The target is secreted Ly-6/uPAR domain-containing protein 2 from Vulpes.

Target sequence: MRLLLGLLLAAALSLEPARALSCHQCKGFGGCLHPSTCPWGSNYCVSIATRVPFSVIDMPLVTKSCYSGCPDIATLGLGPHVSIVCCQFSLCNTD

Starting antibody Fv, numbered sequentially along each chain: VH: QVQLVQSGSELKKPGASVKVSCKASEYKITDLPTNWVKQAPGQGFEWMGWINTVIGKPTYAQGFTGRFVFSLDTSVSTAYLQISSLKAEDTATYYCANDGRYGLAYWGQGTTVTVSS VL: DVVMTQTPPSLPVNPGEPASISCRSSQSLLDSNGNTLLHWYLQKPGQSPQLLIYKASNRFSGVPDRFSGSGSGTDFTLKISWVEAEDVGVYFCSQEFDQPETFGGGTKLEIK

The two are predicted to dock like this:
């Protein structure tokens, strides 16, 4: 009884609480960086690059967010001017 | 050229719901992020948040995380703001605005929601 | 939240005179790419806002060159070198540096 309780207490003291994923959440031409804690249940950091219409800007508009799962261009029916990059560790959605 | 056309103004009772539409007429709604902005009578602007119009993911400012829902229907190139359980303090003009390269470059004409007994 | 403090709240001006509007942010609006994420809008009576100046000093398409913006860091100024009757309305600064995006309280430009 006491040995088992001691082992459970030692295990509890050595465990860190599960941490919420952190991602960059922002938008900007050519990229952006803004660290933020994600809502619970997010498991991807996502970066999406899109061409801006009515502009001579030669840089894509980049949007970054937390997401559950990685969005798929083909499933969403998006055009060829959209790219999506996903990753699964905190703040990985860099420029 | 006119980019965003919003639905008409509405008079509502407390506790009702309203759904404001914002249609992109010369480009697809998916081309630019859509922001929602509140302007209470005689007051300045309060940014409510935005929707990622590529994947349909909303982000809400803290004061707008409950009764407010942003959504899209890409088949008709339209973004929506839905407000449920309307309160008197929701009386305002609501704007949709798409990002330009920098700043909110393209604004709808505004939709005035009036909540009164 | 980034607080945007705008002065004056009301600015009566004779036509042809210069006008100056001040905006101050509670933190620097300079991003890591060297962009100052401060914008100016005009809301004419009965209209939706229109973008005038982006990134502190760049005129948006179609904005007359009598409008100019300056400043960096936390202190910003919108200048109208020559006020015309069509310039009447409420001017707002805003920041896009941090979420939530925030606006100044506005400056009502009036013709005397």

All structures and effects on binding are computed estimates, and none has been tested by experiment.

Problem: What happens when light p.Glu101Asp shortens an acidic side chain in CDR-L3?

Solution: The change is predicted to be harmless, but is not kept. Glutamate forms a salt bridge with target Lys27, whereas aspartate finds no steady partner. Heavy Asp99 and light Glu96 also pair with that lysine, which may make one bridge dispensable.

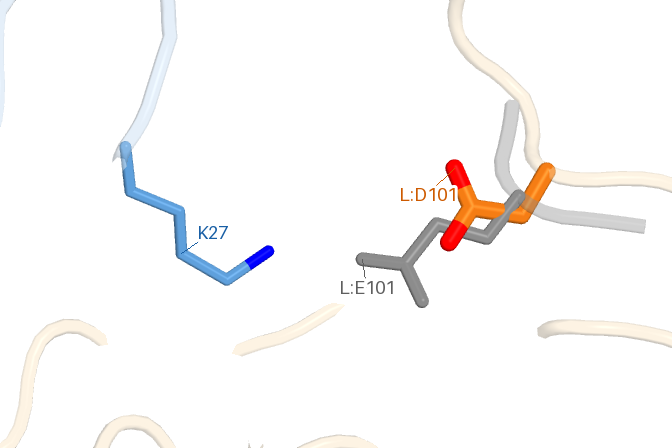
Light p.Glu101Asp near target Lys27, with the old side chain gray, the new one orange and target residues blue. The close-ups each come from a single predicted structure, whose polar contacts are dashed; a bond that most other predictions lack is treated as absent in the text.

Problem: How does heavy p.Tyr106His fare in CDR-H3?

Solution: Computed binding goes down. Tyrosine only grazes target Phe54, and the histidine variant cannot be placed reliably. So faint a contact does not explain the loss.

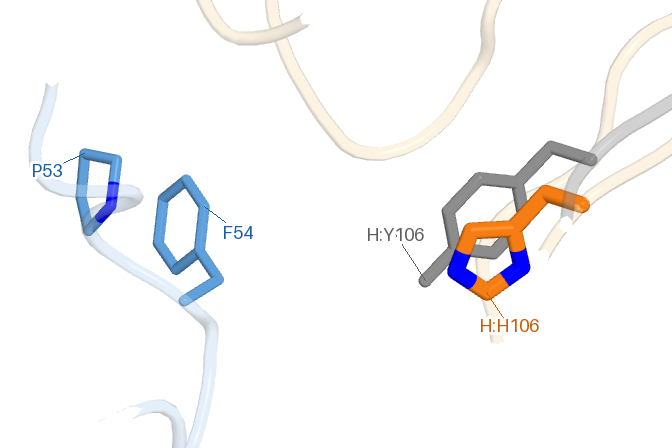
Heavy p.Tyr106His near target Pro53 and Phe54.

Problem: What follows when heavy p.Asn35Gly removes a side chain from CDR-H1?

Solution: The modelled interface deteriorates sharply. Asparagine lies just within reach of target Lys27, while the glycine variant's placement is uncertain. The amide may support the polar surroundings of that lysine.

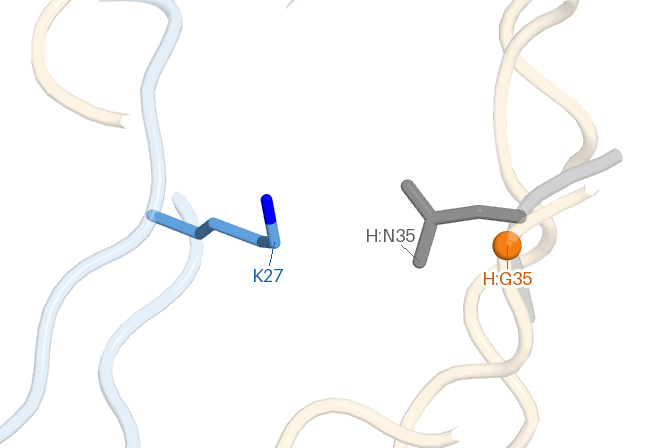
Heavy p.Asn35Gly near target Lys27.

Problem: What comes of combining heavy p.Glu26Gln in CDR-H1 with heavy p.Gly100Arg in CDR-H3?

Solution: The pair is predicted to be harmful. Originally, heavy Glu26 brushes target Phe54 and heavy Gly100 brushes target Phe29. The variant has no dependable binding geometry, and neither change can be singled out.

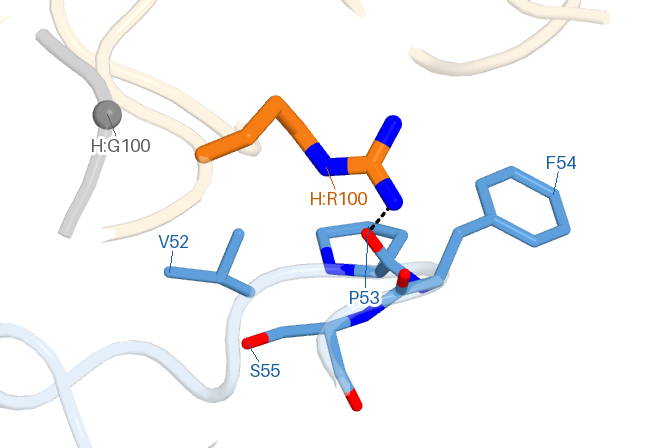
Heavy p.Gly100Arg near target Val52, Pro53, Phe54 and Ser55.

Problem: How does the design respond to heavy p.Lys57Tyr in CDR-H2 together with heavy p.Tyr102Gly in CDR-H3?

Solution: The modelled interface improves greatly, and this becomes the current lead. Lysine hydrogen-bonds to the backbone of target Cys66 and rests against Cys66 and Tyr67; tyrosine trades that bond for broader packing on target Pro39, Ser65, Cys66 and Tyr67. Glycine gives up the old ring's contact with target Phe29.

Elsewhere, heavy Trp50 reaches target Cys26, and hydrogen bonds appear from heavy Asn52 to target Ser65 and from light Gln99 to the target Gln25 backbone. The antibody may be settling better overall, but the credit belongs to the pair.

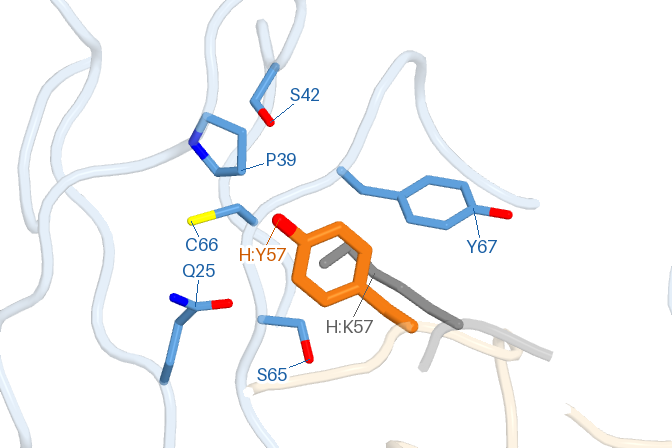
Heavy p.Lys57Tyr near target Pro39, Ser65, Cys66 and Tyr67.

Problem: What do heavy p.Leu32Ile and heavy p.Pro33Tyr do side by side in CDR-H1?

Solution: The modelled interaction gets weaker. The antibody shifts, moving heavy position 32 from target Val52 and Phe54 to Leu61 and Thr63. Heavy position 33 keeps target Lys27 but exchanges Leu61 for Thr63. Heavy Val2 and Tyr27 also leave target Phe54, so the new contacts apparently fail to compensate for abandoning that hydrophobic patch.

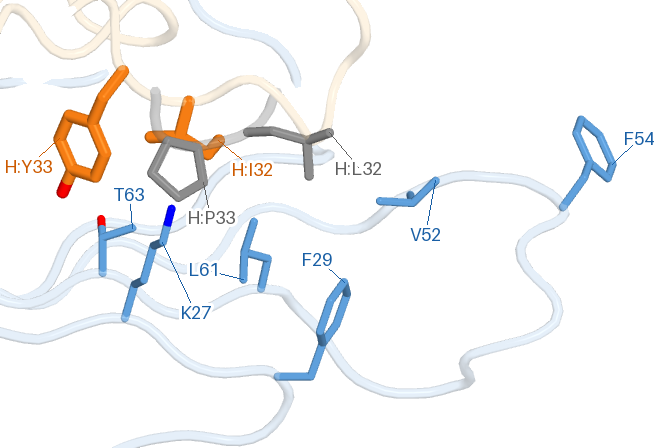
Heavy p.Leu32Ile and p.Pro33Tyr near target Lys27, Val52, Phe54, Leu61 and Thr63.

Problem: What happens when heavy p.Tyr57Thr puts a small polar residue in CDR-H2?

Solution: Computed binding holds about level, and the current lead stays. Threonine loses target Pro39 and only skims Ser65, Cys66 and Tyr67. The ring's broad packing therefore seems unnecessary, a warning against crediting it for the earlier gain.

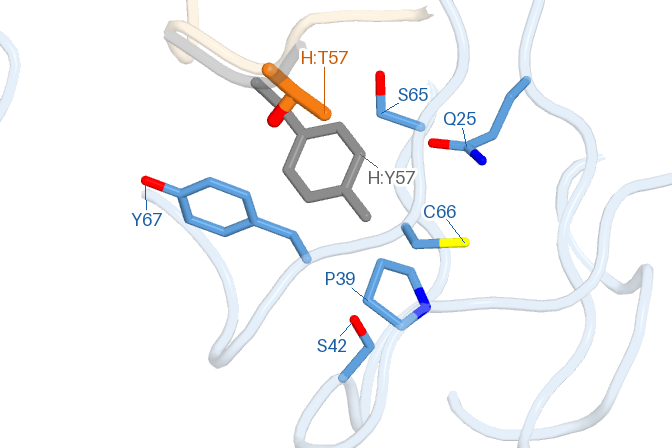
Heavy p.Tyr57Thr near target Pro39, Ser65, Cys66 and Tyr67.

Problem: How does heavy p.Trp50Tyr, exchanging aromatics in CDR-H2, turn out?

Solution: This variant is expected to be a much weaker binder. Tryptophan spans target Cys26, Lys27 and Thr63, while tyrosine retains only Lys27. The bond from heavy Asn52 to target Ser65 also goes, and added light-chain contacts with target His34 do not compensate. The larger ring probably provides coverage that tyrosine cannot.

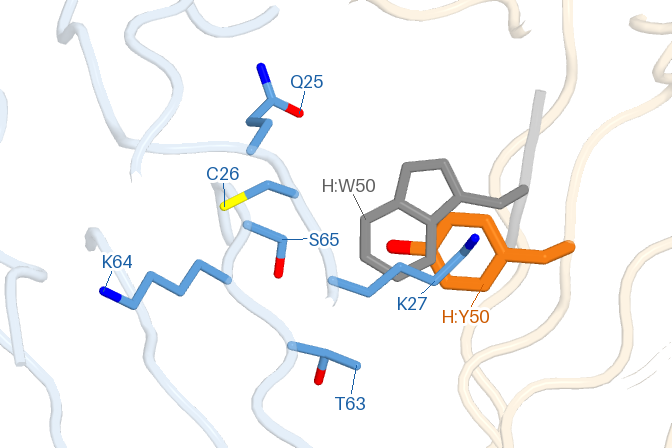
Heavy p.Trp50Tyr near target Cys26, Lys27 and Thr63.

Problem: What is the effect of moving a side-chain branch with heavy p.Ile55Leu in CDR-H2?

Solution: Computed binding goes down. Both isomers pack against target Ile48, Tyr67 and Pro71, but leucine loses the backbone hydrogen bond to Tyr67. Heavy Asn52 and Tyr57 also release target Ser65. Isoleucine's branching near the backbone may help position the whole loop.

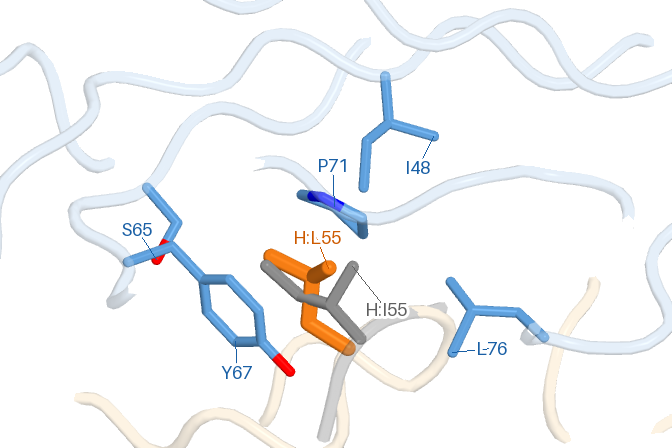
Heavy p.Ile55Leu near target Ile48, Tyr67 and Pro71.

Problem: Where does light p.Gln99Leu, in CDR-L3, take the design?

Solution: The modelled interface deteriorates. Leucine still lies against target His34, but has no amide to repeat glutamine's hydrogen bond with the target Gln25 backbone. That missing bond is a plausible cause, although heavy Ile55 also loses its bond to target Tyr67.

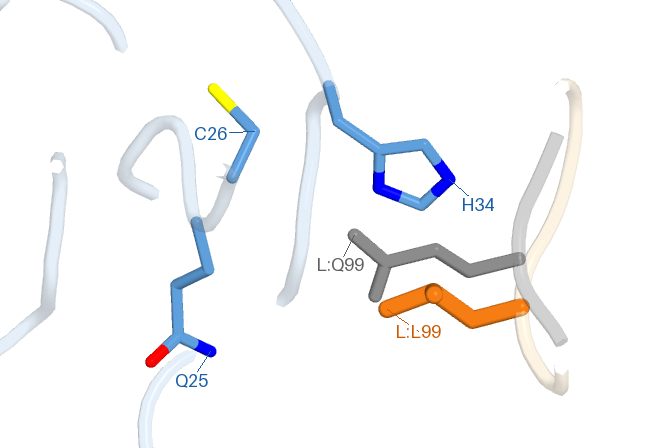
Light p.Gln99Leu near target Gln25 and His34.

Problem: What happens when heavy p.Ile55Tyr brings a ring into CDR-H2?

Solution: The modelled interaction gets much weaker. Tyrosine keeps target Ile48, Tyr67 and Pro71 and adds Leu76, but the backbone bond to Tyr67 disappears. The antibody shifts, taking heavy Val2 and Leu32 off target Phe54 and heavy Trp50 off target Cys26. As with leucine, shape seems to matter more than hydrophobic contact alone.

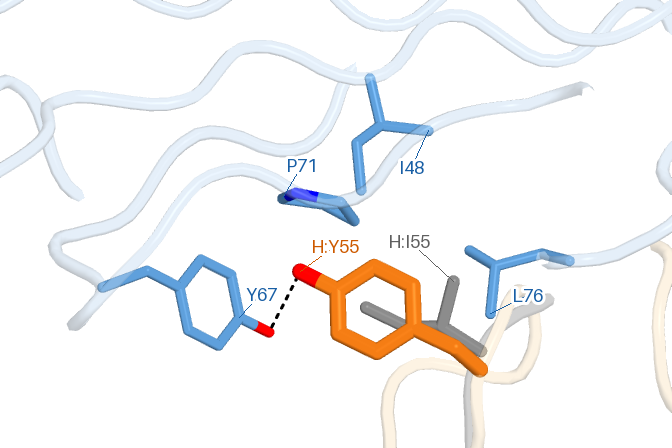
Heavy p.Ile55Tyr near target Ile48, Tyr67, Pro71 and Leu76, with the old binder laid onto the new pose.

Problem: What results from heavy p.Tyr27Leu in CDR-H1 combined with heavy p.Arg101Thr in CDR-H3?

Solution: The pair is predicted to be harmless, and the current lead stands. Leucine keeps tyrosine's contact with target Phe54 and adds Pro53. Threonine replaces arginine's packing on target Ile57 with glancing contacts to Phe29 and Ile57. Both changes may be neutral, or their effects may cancel.

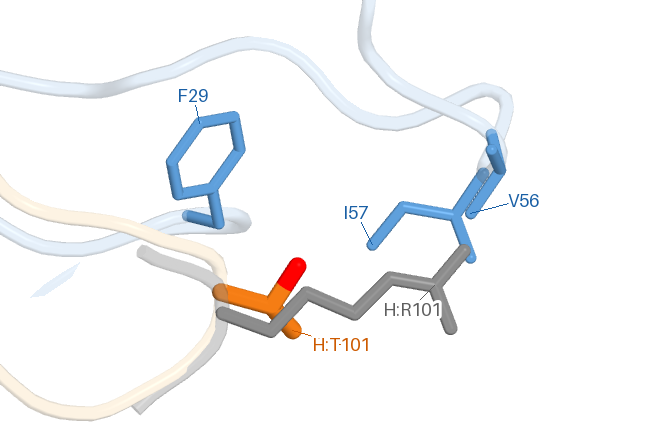
Heavy p.Arg101Thr near target Phe29, Val56 and Ile57.

Problem: How does heavy p.Arg101Tyr fare alone in CDR-H3?

Solution: Computed binding goes up, and the variant becomes the current lead. Arginine packs only against target Ile57, whereas tyrosine engages both Phe29 and Ile57. An uncharged ring probably suits these two hydrophobic side chains better than a flexible, charged chain does.

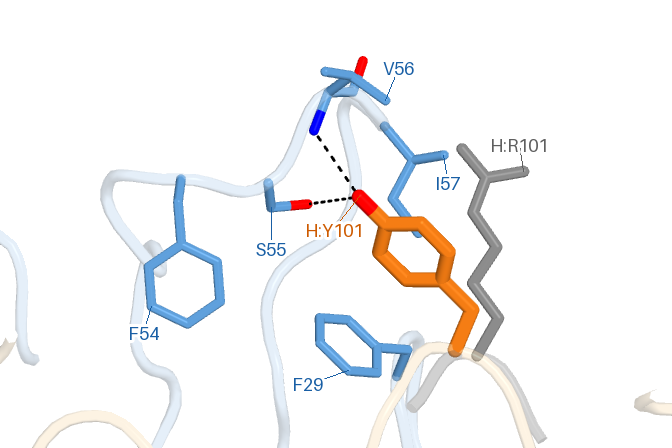
Heavy p.Arg101Tyr near target Phe29 and Ile57.

Problem: What follows from making heavy p.Asn52Leu and heavy p.Val54Ala together in CDR-H2?

Solution: The combination is predicted to be very harmful. Asparagine's hydrogen bonds to target Thr63 and Ser65 give way to leucine's packing on Ile48 and Thr63. Alanine, like valine, touches target Ile48, but heavy Ile55 loses its backbone bond. Leaving two hydroxyls without their partner is a likely cost, though the trial does not separate the changes.

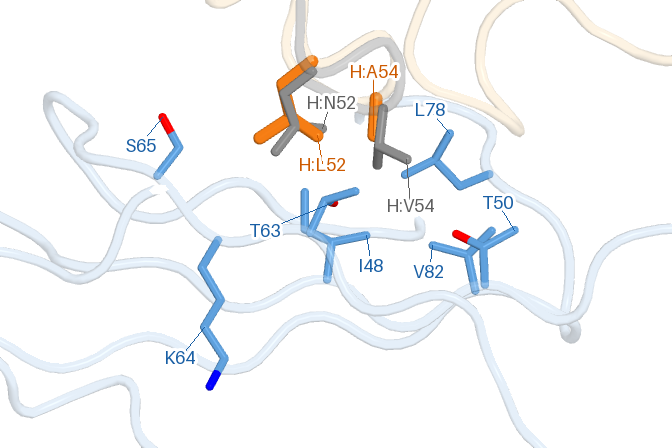
Heavy p.Asn52Leu and p.Val54Ala near target Ile48, Thr63 and Ser65.

Problem: What does swapping a hydroxyl for a methyl do in heavy p.Thr30Val, in CDR-H1?

Solution: The modelled interaction gets weaker. Threonine rests on target Leu78, while valine makes no lasting contact. Heavy Val54 picks up target Leu78, but heavy Tyr27 leaves target Phe54. The hydroxyl may help set the loop's shape.

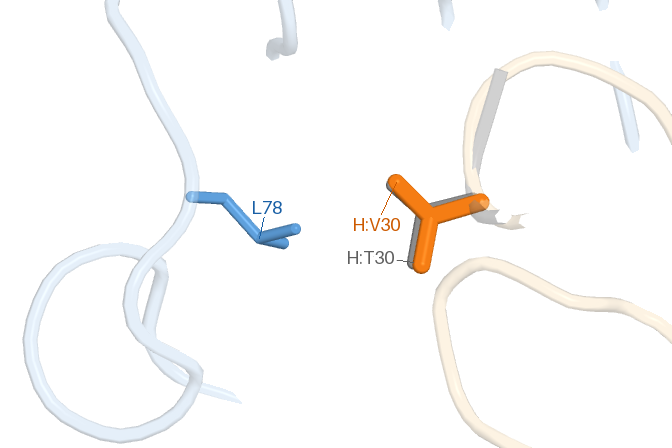
Heavy p.Thr30Val near target Leu78.

Problem: How do two larger side chains fare, heavy p.Thr30Leu in CDR-H1 and heavy p.Gly100Trp in CDR-H3?

Solution: Computed binding goes down steeply. Leucine, like valine, fails to hold target Leu78. Where glycine merely brushes target Phe29, tryptophan packs on Phe54 and Val56, yet heavy Tyr27 loses target Phe54 and heavy Asn52 loses target Ser65. Added bulk may disturb the fit, though each change's share is unknown.

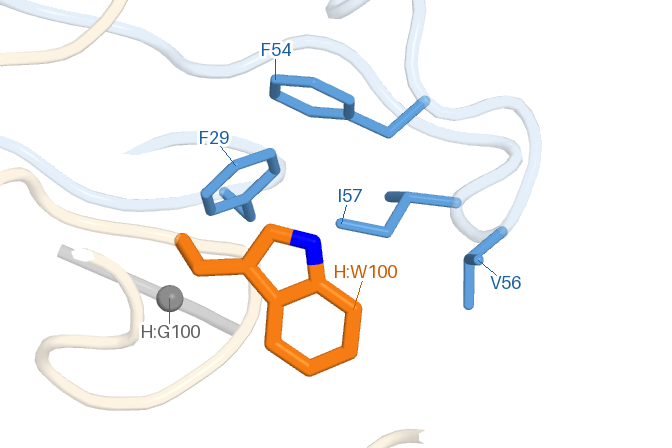
Heavy p.Gly100Trp near target Phe29, Phe54 and Val56.

Problem: What is the effect of heavy p.Leu32Phe in CDR-H1?

Solution: The design is expected to be a weaker binder. Phenylalanine touches target Val52 and Phe54 just as leucine does, but heavy Tyr27 loses its hold on target Phe54. The ring may crowd this shared patch without gaining a partner.

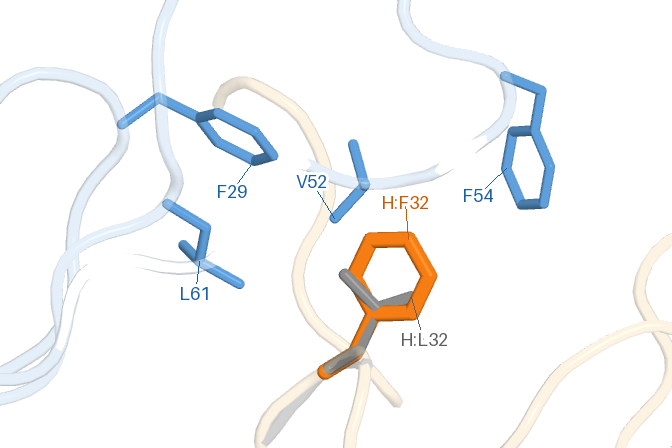
Heavy p.Leu32Phe near target Val52 and Phe54.

Problem: What happens when heavy p.Tyr101Arg in CDR-H3 accompanies light p.Gln99Glu in CDR-L3?

Solution: The modelled interface deteriorates badly. Arginine keeps target Ile57 but loses Phe29, undoing an earlier gain. Glutamate scarcely reaches target Gln25 and His34, and glutamine's bond to the Gln25 backbone is gone. Since this drop exceeds that gain, glutamate probably contributes, perhaps because it cannot donate a hydrogen bond.

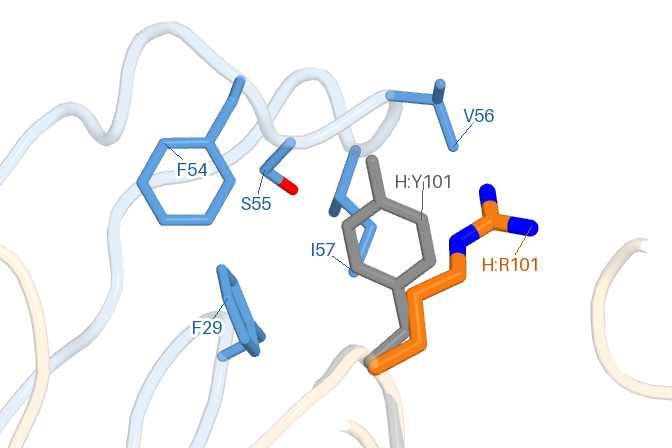
Heavy p.Tyr101Arg near target Phe29 and Ile57.

The best design overall carries heavy p.Lys57Tyr, p.Tyr102Gly and p.Arg101Tyr. Its interface is modelled with confidence, and it is expected to be a much stronger binder than the starting antibody.

Final sequence: VH: QVQLVQSGSELKKPGASVKVSCKASEYKITDLPTNWVKQAPGQGFEWMGWINTVIGYPTYAQGFTGRFVFSLDTSVSTAYLQISSLKAEDTATYYCANDGYGGLAYWGQGTTVTVSS VL: DVVMTQTPPSLPVNPGEPASISCRSSQSLLDSNGNTLLHWYLQKPGQSPQLLIYKASNRFSGVPDRFSGSGSGTDFTLKISWVEAEDVGVYFCSQEFDQPETFGGGTKLEIK

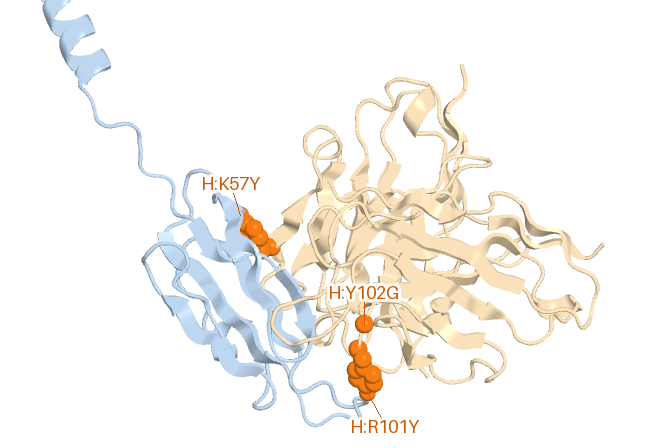
The whole final complex, with the target pale blue, the binder pale orange and side chains that differ from the start as orange spheres.

Around target Lys27, the predictions favor the broad ring of heavy Trp50 and the amide of heavy Asn35, with heavy Asp99 and light Glu101 supplying salt bridges, although the latter tolerates shortening. They also favor amides at heavy 52, for target Thr63 and Ser65, and light 99, for the target Gln25 backbone.

On the hydrophobic patches, the models prefer tyrosine at heavy 101 against target Phe29 and Ile57, isoleucine at heavy 55 against target Ile48, Tyr67 and Pro71, and threonine at heavy 30 beside target Leu78. Target Phe54 is best left among heavy Val2, Tyr27, Leu32 and Tyr106. With glycine at heavy 102, heavy 57 accepts either tyrosine or threonine.

The predictions argue against replacing hydrogen-bonding amides with greasy side chains and against adding bulk at heavy 32 or 55. They also give reason for caution at heavy 33 and 100, where larger residues appear only in unfavorable pairs.